Scientist: The target is a YlxR domain-containing protein from Brevibacterium: MVSSNSAPERMCIGCRARAPQNDLLRLVLQTEPLRIAVDEDRALPGRGAWIHPQADCLEKAVKKSAFAAAFKQRIPRSAYEDHGKWLQKMDNK

The starting nanobody is: QVQLQESGGGVVGPGGSLRLACAFSGRYFSKMNMAWFRQTPGEERDFVAAISWDGSKTSYGDFVEGRFTITRDNAKNTVNLQMNFLKPEDTADYYCAAFLSSPEGKLIVYWGQGTQVTVSS

The two are predicted to dock like this:
Amino acid sequence: MVSSNSAPERMCIGCRARAPQNDLLRLVLQTEPLRIAVDEDRALPGRGAWIHPQADCLEKAVKKSAFAAAFKQRIPRSAYEDHGKWLQKMDNK
Amino acid sequence: QVQLQESGGGVVGPGGSLRLACAFSGRYFSKMNMAWFRQTPGEERDFVAAISWDGSKTSYGDFVEGRFTITRDNAKNTVNLQMNFLKPEDTADYYCAAFLSSPEGKLIVYWGQGTQVTVSS
């Protein structure tokens, strides 16, 4: 009987906790244009960064420049953003 | 595998109401912000409404003009869109989405399959 459930562990780039990779999103850096993309199927080529699918983990990663460290290059603001008209702050004053 | 499934679409007359629901299958619903978008053939998806993971903040597209209300129920892993005073211009496919926020931007993580709303006389 196989008793191991150990998927590879990865570190969340936001909170820095280690977790099985099945608990995390894989993010890749695409070029032309430079964009951070969610790799749901784990099929996209390139260096991956891993993050909890939680609102605060993305915030922490951005504040700490964790994507620049993970992808080993400067990451412009435009690479983080979906710049559609809806990027305005949440309306709950 | 995470899935978003919309329901509640249909055909309604002008001035009518519909209530859309979005069911999330996964463990992180209460940690993700949720949104509704809509799309007509040949057009880009338009933002309709968003609600923060804890429900404390909401945002609406300008065309909503107070007619729609987004809510969430973290115990049931659902998001709803109450749509009142529907107009023919509201005819579209409506999509649920889950996203993460930061001061720098937003990252859509999951998209739903869509539910059709048709407003016709």

How does it sit?

Colleague: Its CDR3 lies across target Leu58, Tyr80 and Trp86, framework Phe37 and Phe47 also meet Trp86, and CDR1 reaches target Asp23 and Pro53. Numbering runs sequentially along each chain, without an antibody scheme. All structures and binding outcomes here are computed, not measured.

Scientist: The first mutant has Phe99Ile, Glu104Tyr and Ile108Lys. Phe99 and Ile108 touch target Trp86, and Glu104 pairs with target Arg77. Is the binder improved?

Colleague: It appears not; predicted binding worsens greatly. No reliable pose emerges, but losing both a salt bridge and hydrophobic cover could be costly.

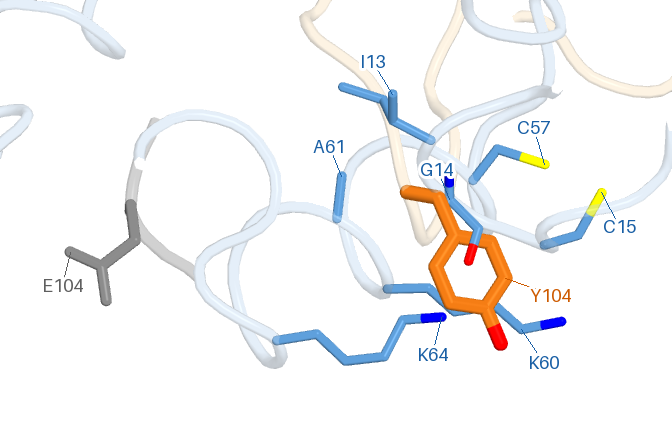
Glu104Tyr overlaid on the earlier pose near target Cys57 and Lys60, with the old side chain gray, the new orange and target residues blue. Dashes in these pictures mark polar contacts in a single prediction; the text follows the consensus of the predictions, so the two can differ.

Scientist: Next come Ser56Tyr, Leu107Phe and Ile108Tyr. Ser56 has no steady partner, Leu107 touches target Val38, and Ile108 target Trp86. I need something at least as good as the start. Does this qualify?

Colleague: No, it is predicted to fall short. Its placement is uncertain, leaving the cause open.

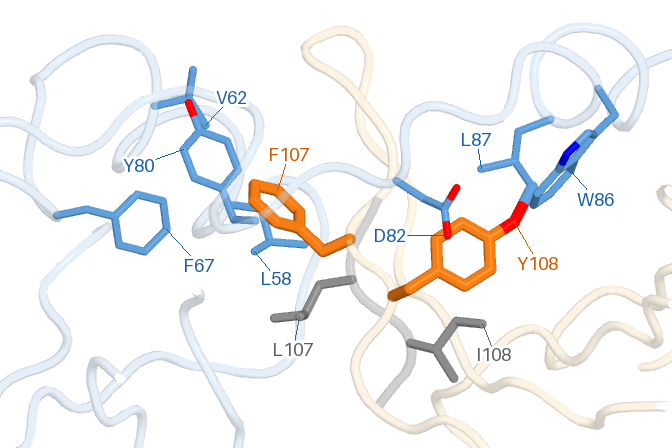
Leu107Phe and Ile108Tyr with target Leu58, Tyr80 and Trp86.

Scientist: Would ordering Arg27Lys, Lys57Ser and Leu107Phe give me a better binder? Arg27 pairs with target Asp23, and Lys57 grazes target Met90.

Colleague: No, a roughly equivalent one is expected. Lys27 keeps the salt bridge and Phe107 reaches target Leu27, Val38, Leu58 and Tyr80, perhaps offset by packing lost elsewhere. The start stays.

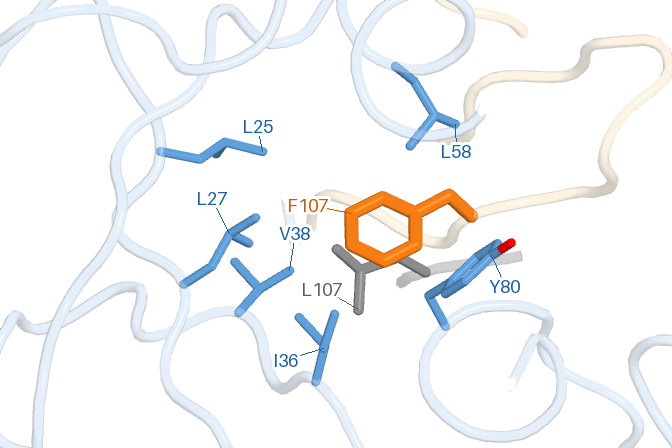
Leu107Phe with target Leu27, Val38, Leu58 and Tyr80.

Scientist: Take Tyr28Phe and Trp53Ser. Tyr28 rests on target Pro53 and Gln54; binder Trp53 has no steady contact. Is the effect on affinity positive, negative or null?

Colleague: Strongly positive in the predictions, making this the best design so far. Phe28 nestles against target Asp23, Leu25 and Pro53, while binder Arg27 switches to target Glu40 and the backbone of Asn22 and Leu24. Shedding the hydroxyl may let the ring settle against the leucine, though Trp53Ser could contribute.

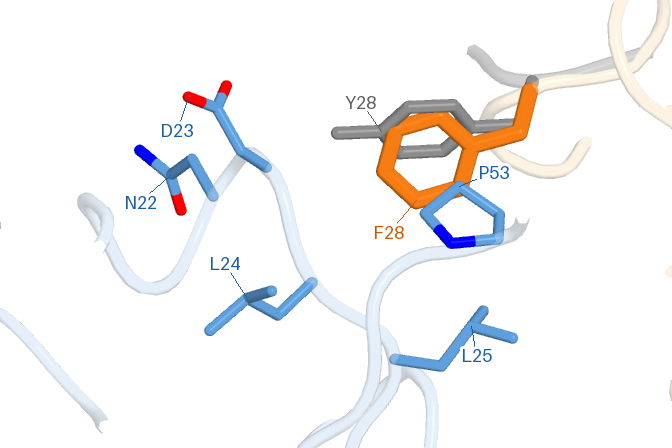
Tyr28Phe near target Asp23, Leu25 and Pro53, with the old binder overlaid on the new pose.

Scientist: Is that design improved by Phe28Tyr and Tyr110Phe? Phe28 sits as just described, and Tyr110 hydrogen-bonds to target Glu40.

Colleague: It appears not; modelled binding is far worse. Tyr28 loses target Leu25, and Phe110 only brushes Glu40. This supports a cost for the hydroxyl at 28, without isolating it.

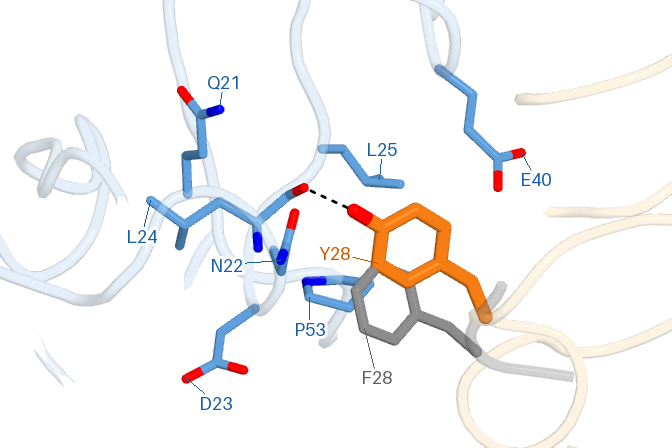
Phe28Tyr with target Asp23, Leu25 and Pro53.

Scientist: Now Ser56Thr, Ser101Thr and Leu107Ala. The serines make little contact, while Leu107 lies against target Leu58 and Tyr80. Does this at least match the best design so far?

Colleague: No, it is predicted to fall far short. Thr101 meets target Leu87 and Ala107 makes a backbone hydrogen bond with Tyr80, but these probably cannot replace leucine's hydrophobic bulk.

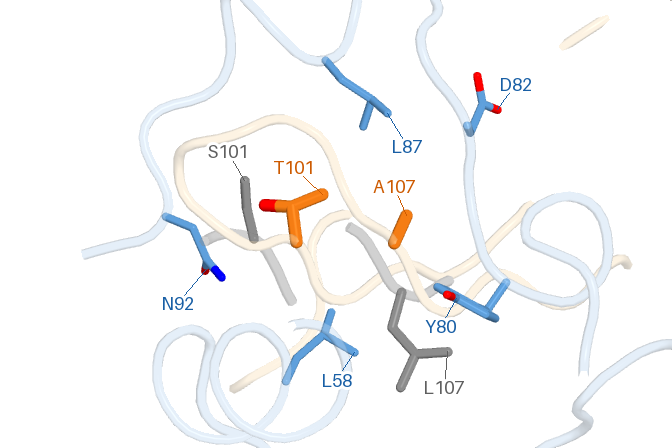
Leu107Ala and Ser101Thr with target Leu58, Tyr80 and Leu87.

Scientist: Would ordering Ser102Thr, Ile108Leu and Tyr110Phe give me a better binder? The old residues touch target Glu59, Trp86 and Glu40, respectively.

Colleague: No, a much worse one is expected. Thr102 keeps Glu59, Leu108 moves to target Leu27, Ile36 and Leu58, and Phe110 lies on target Leu25 and Val38. The loop may be seated less favorably.

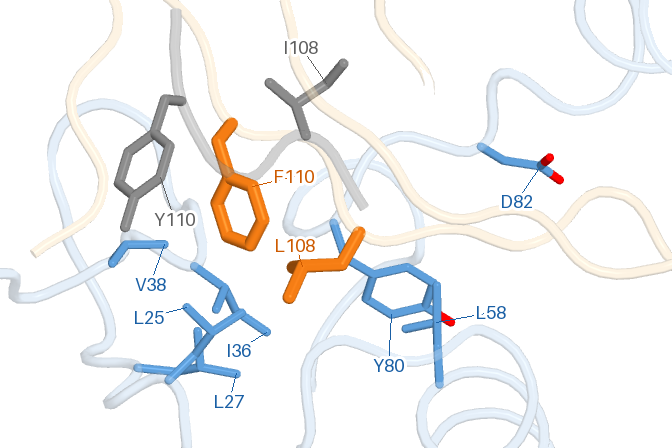
Tyr110Phe and Ile108Leu with target Leu25, Leu27, Ile36 and Val38.

Scientist: Consider Arg27His, Ser101Met and Ser102Arg. Arg27 pairs with target Glu40, Ser101 skims target Leu58, and Ser102 touches target Glu59. What is the effect on affinity?

Colleague: Strongly negative, as computed, with no dependable pose. Histidine, shorter and mostly neutral, probably cannot reproduce arginine's bonds, and the larger CDR3 residues may crowd the interface.

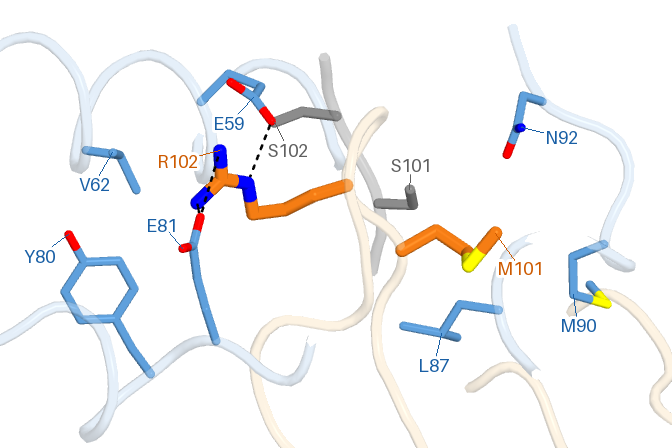
Ser102Arg and Ser101Met with target Glu59, Tyr80 and Leu87.

Scientist: Do Phe28Leu, Ser101Ala and Ser102Thr improve the binder? They replace the ring on target Leu25 and Pro53, plus those same serines.

Colleague: It appears not; predicted binding drops sharply. The pose is unresolved, though leucine may fit poorly where a flat ring sat.

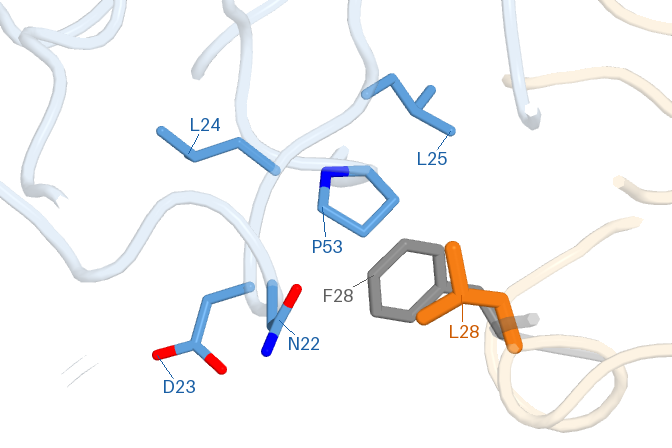
Phe28Leu overlaid on the earlier pose near target Leu25 and Pro53.

Scientist: What about just Ser56Thr and Leu107Ala, replacing the unengaged serine and the leucine on target Leu58 and Tyr80? Does that meet the bar?

Colleague: No, it falls far short in the predictions. Ala107 hardly reaches those residues and Thr56 has no steady partner, so lost leucine packing is the likelier cause.

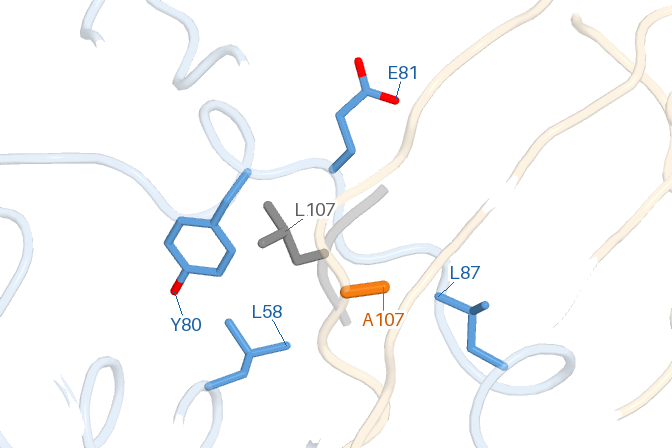
Leu107Ala with target Leu58, Tyr80 and Glu81.

Scientist: Would ordering Met32Leu, Asn33Leu and Gly105Ala give me a better binder? Met32 grazes target Pro53, Asn33 has no steady contact, and Gly105 skims target Leu58.

Colleague: Yes, a better one is predicted, and it becomes the best design so far. Leu33 meets target Leu87 and Met90, Ala105 meets target Leu58 and Tyr80, and Leu32 makes little contact. Added hydrophobic packing at either site may explain the gain.

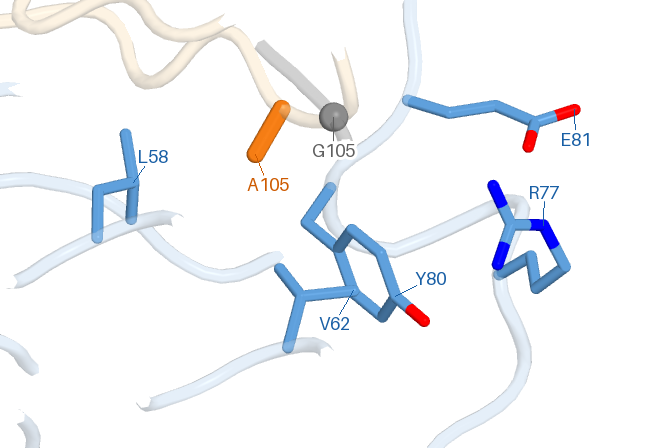
Gly105Ala with target Leu58, Val62 and Tyr80.

Scientist: From there, take Phe99Ile and Leu100Asn. Phe99 touches target Trp86; Leu100 touches target Leu25, Pro53 and Leu58. Positive, negative or null?

Colleague: Strongly negative for predicted affinity. There is no trustworthy pose, but a polar amide probably suits leucine's greasy surroundings poorly.

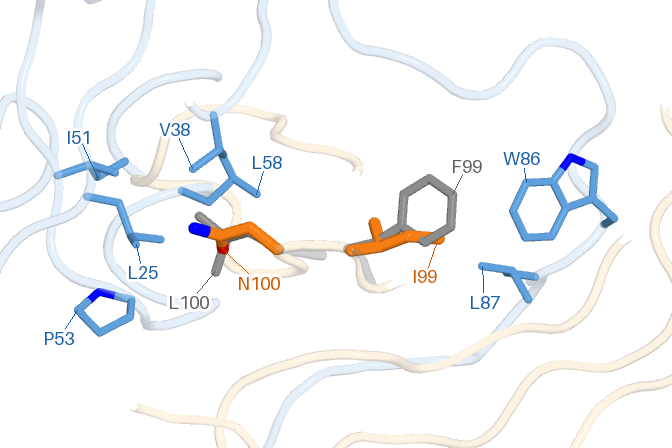
Leu100Asn and Phe99Ile overlaid on the earlier pose near target Leu25, Leu58 and Trp86.

Scientist: Is the binder improved by Phe28Asp, Leu32Ala and Leu33Val? Phe28 lies on target Asp23 and Leu25, Leu32 brushes target Asn92, and Leu33 covers target Leu87 and Met90.

Colleague: It appears not; computed binding is far weaker, and the placement uncertain. Aspartate might repel Asp23, while the smaller side chains offer less packing.

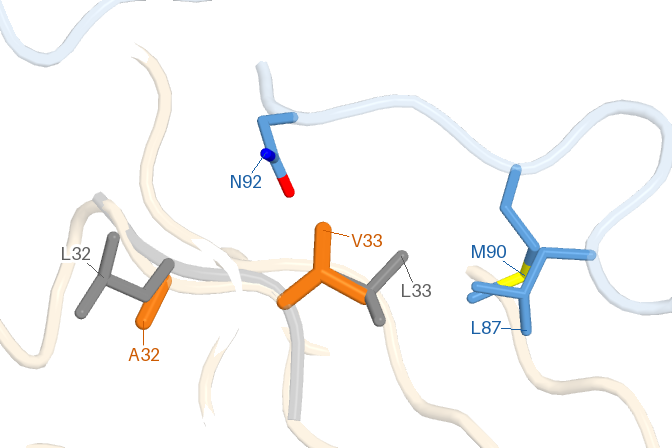
Leu33Val and Leu32Ala overlaid on the earlier pose near target Leu87, Met90 and Asn92.

Scientist: Next are Ser53Gly, Ser59Gly and Tyr110Ile. Ser53 hydrogen-bonds to target Lys93's backbone, Ser59 touches target Met90, and Tyr110 hydrogen-bonds to target Asp41. Does this mutant clear the bar?

Colleague: Yes, and it is predicted to surpass it, becoming the best design so far. The new residues make little or no contact, but binder Val2 gains target Glu40 and Asp41. Removing the tyrosine may make room for it; the contacts explain little else.

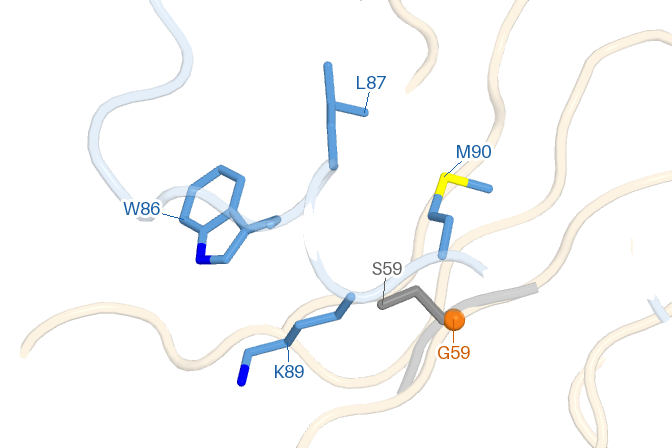
Ser59Gly with target Lys89 and Met90.

Scientist: Would adding Lys57Ser, Glu104Asp and Leu107Gly give me a better binder? Lys57 lies along target Met90 to Asn92, Glu104 pairs with target Arg77, and Leu107 contacts target Leu27, Ile36, Leu58 and Tyr80.

Colleague: No, a worse one is expected. Ser57 keeps only slight contact, Asp104 loses the salt bridge while staying near target Glu59's like charge, and Gly107 makes just a backbone bond with target Glu81. Each shortening could contribute.

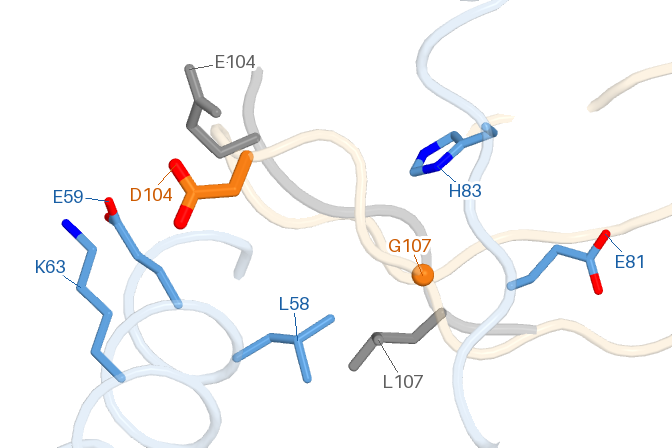
Leu107Gly and Glu104Asp near target Leu58, Glu59 and Glu81, with the old binder overlaid on the new pose.

Scientist: How do Phe28Trp, Ile51Phe and Gly55Gln affect affinity? Phe28 still sits on target Asp23, Leu25 and Pro53, and the other two graze target Lys93.

Colleague: Very negatively, as modelled. Trp28 keeps the same partners, Phe51 leans on Lys93 and Gln55 hardly reaches it. These contacts do not explain the drop.

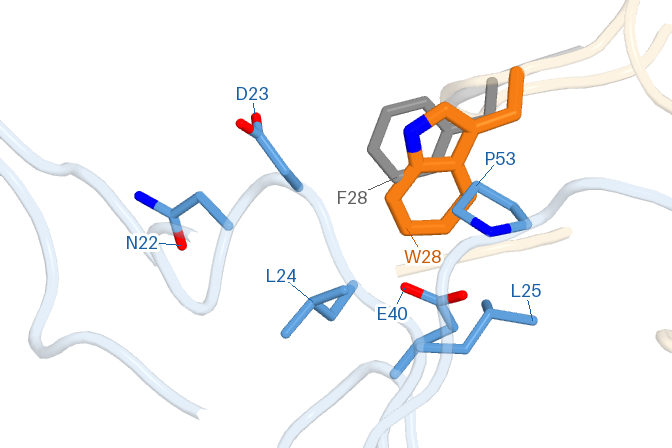
Phe28Trp with target Asp23, Leu25 and Pro53.

Scientist: Do Ser102His, Pro103Glu and Glu104Asp improve the binder? All three old residues touch target Glu59, Ser102 hydrogen-bonds to it, and Glu104 also pairs with target Arg77.

Colleague: It appears not; predicted binding worsens greatly. His102 keeps the packing without the hydrogen bond, Glu103 has no steady partner, and Asp104 loses Arg77. Lost polar bonds and a loop loosened without proline are plausible causes.

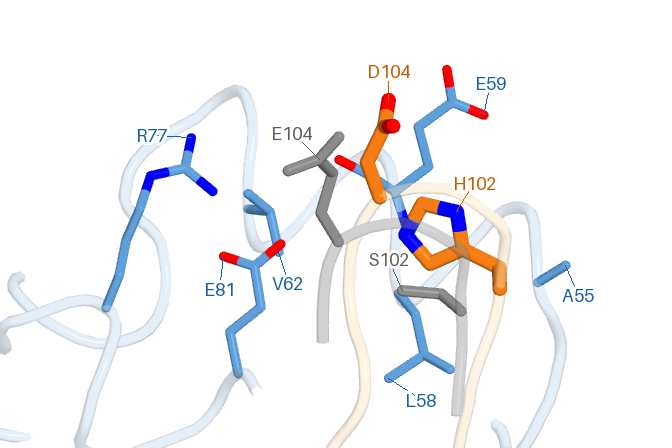
Ser102His and Glu104Asp with target Glu59, Arg77 and Glu81.

Scientist: Which design is best overall?

Colleague: The one carrying Tyr28Phe, Met32Leu, Asn33Leu, Trp53Gly (by way of serine), Ser59Gly, Gly105Ala and Tyr110Ile. It has a confidently modelled interface and is predicted to bind far better than the start: QVQLQESGGGVVGPGGSLRLACAFSGRFFSKLLMAWFRQTPGEERDFVAAISGDGSKTGYGDFVEGRFTITRDNAKNTVNLQMNFLKPEDTADYYCAAFLSSPEAKLIVIWGQGTQVTVSS

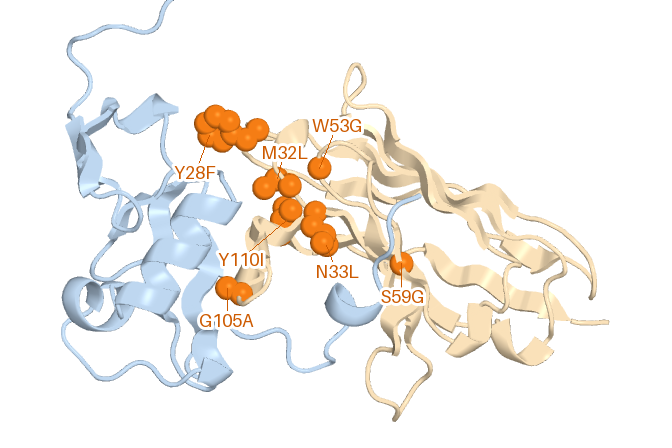
The final complex, with the target pale blue, the binder pale orange and side chains that differ from the start as orange spheres.

Scientist: What does this target want from a binder?

Colleague: The predictions favor closely fitted hydrophobic side chains: binder Phe28 on target Leu25 and Pro53, binder Leu100, Ala105 and Leu107 around target Leu58, binder Leu33 on target Met90, and the framework phenylalanines on target Trp86. Around these, they favor long charged side chains, with binder Arg27 reaching target Glu40 and binder Glu104 reaching target Arg77, plus a small hydrogen-bonding serine at 102.

Because the changes come in groups, individual roles remain inferences. Still, the predictions argue against replacing binder Phe28, shrinking Leu107, making Leu100 polar, enlarging Ser102 or shortening Glu104.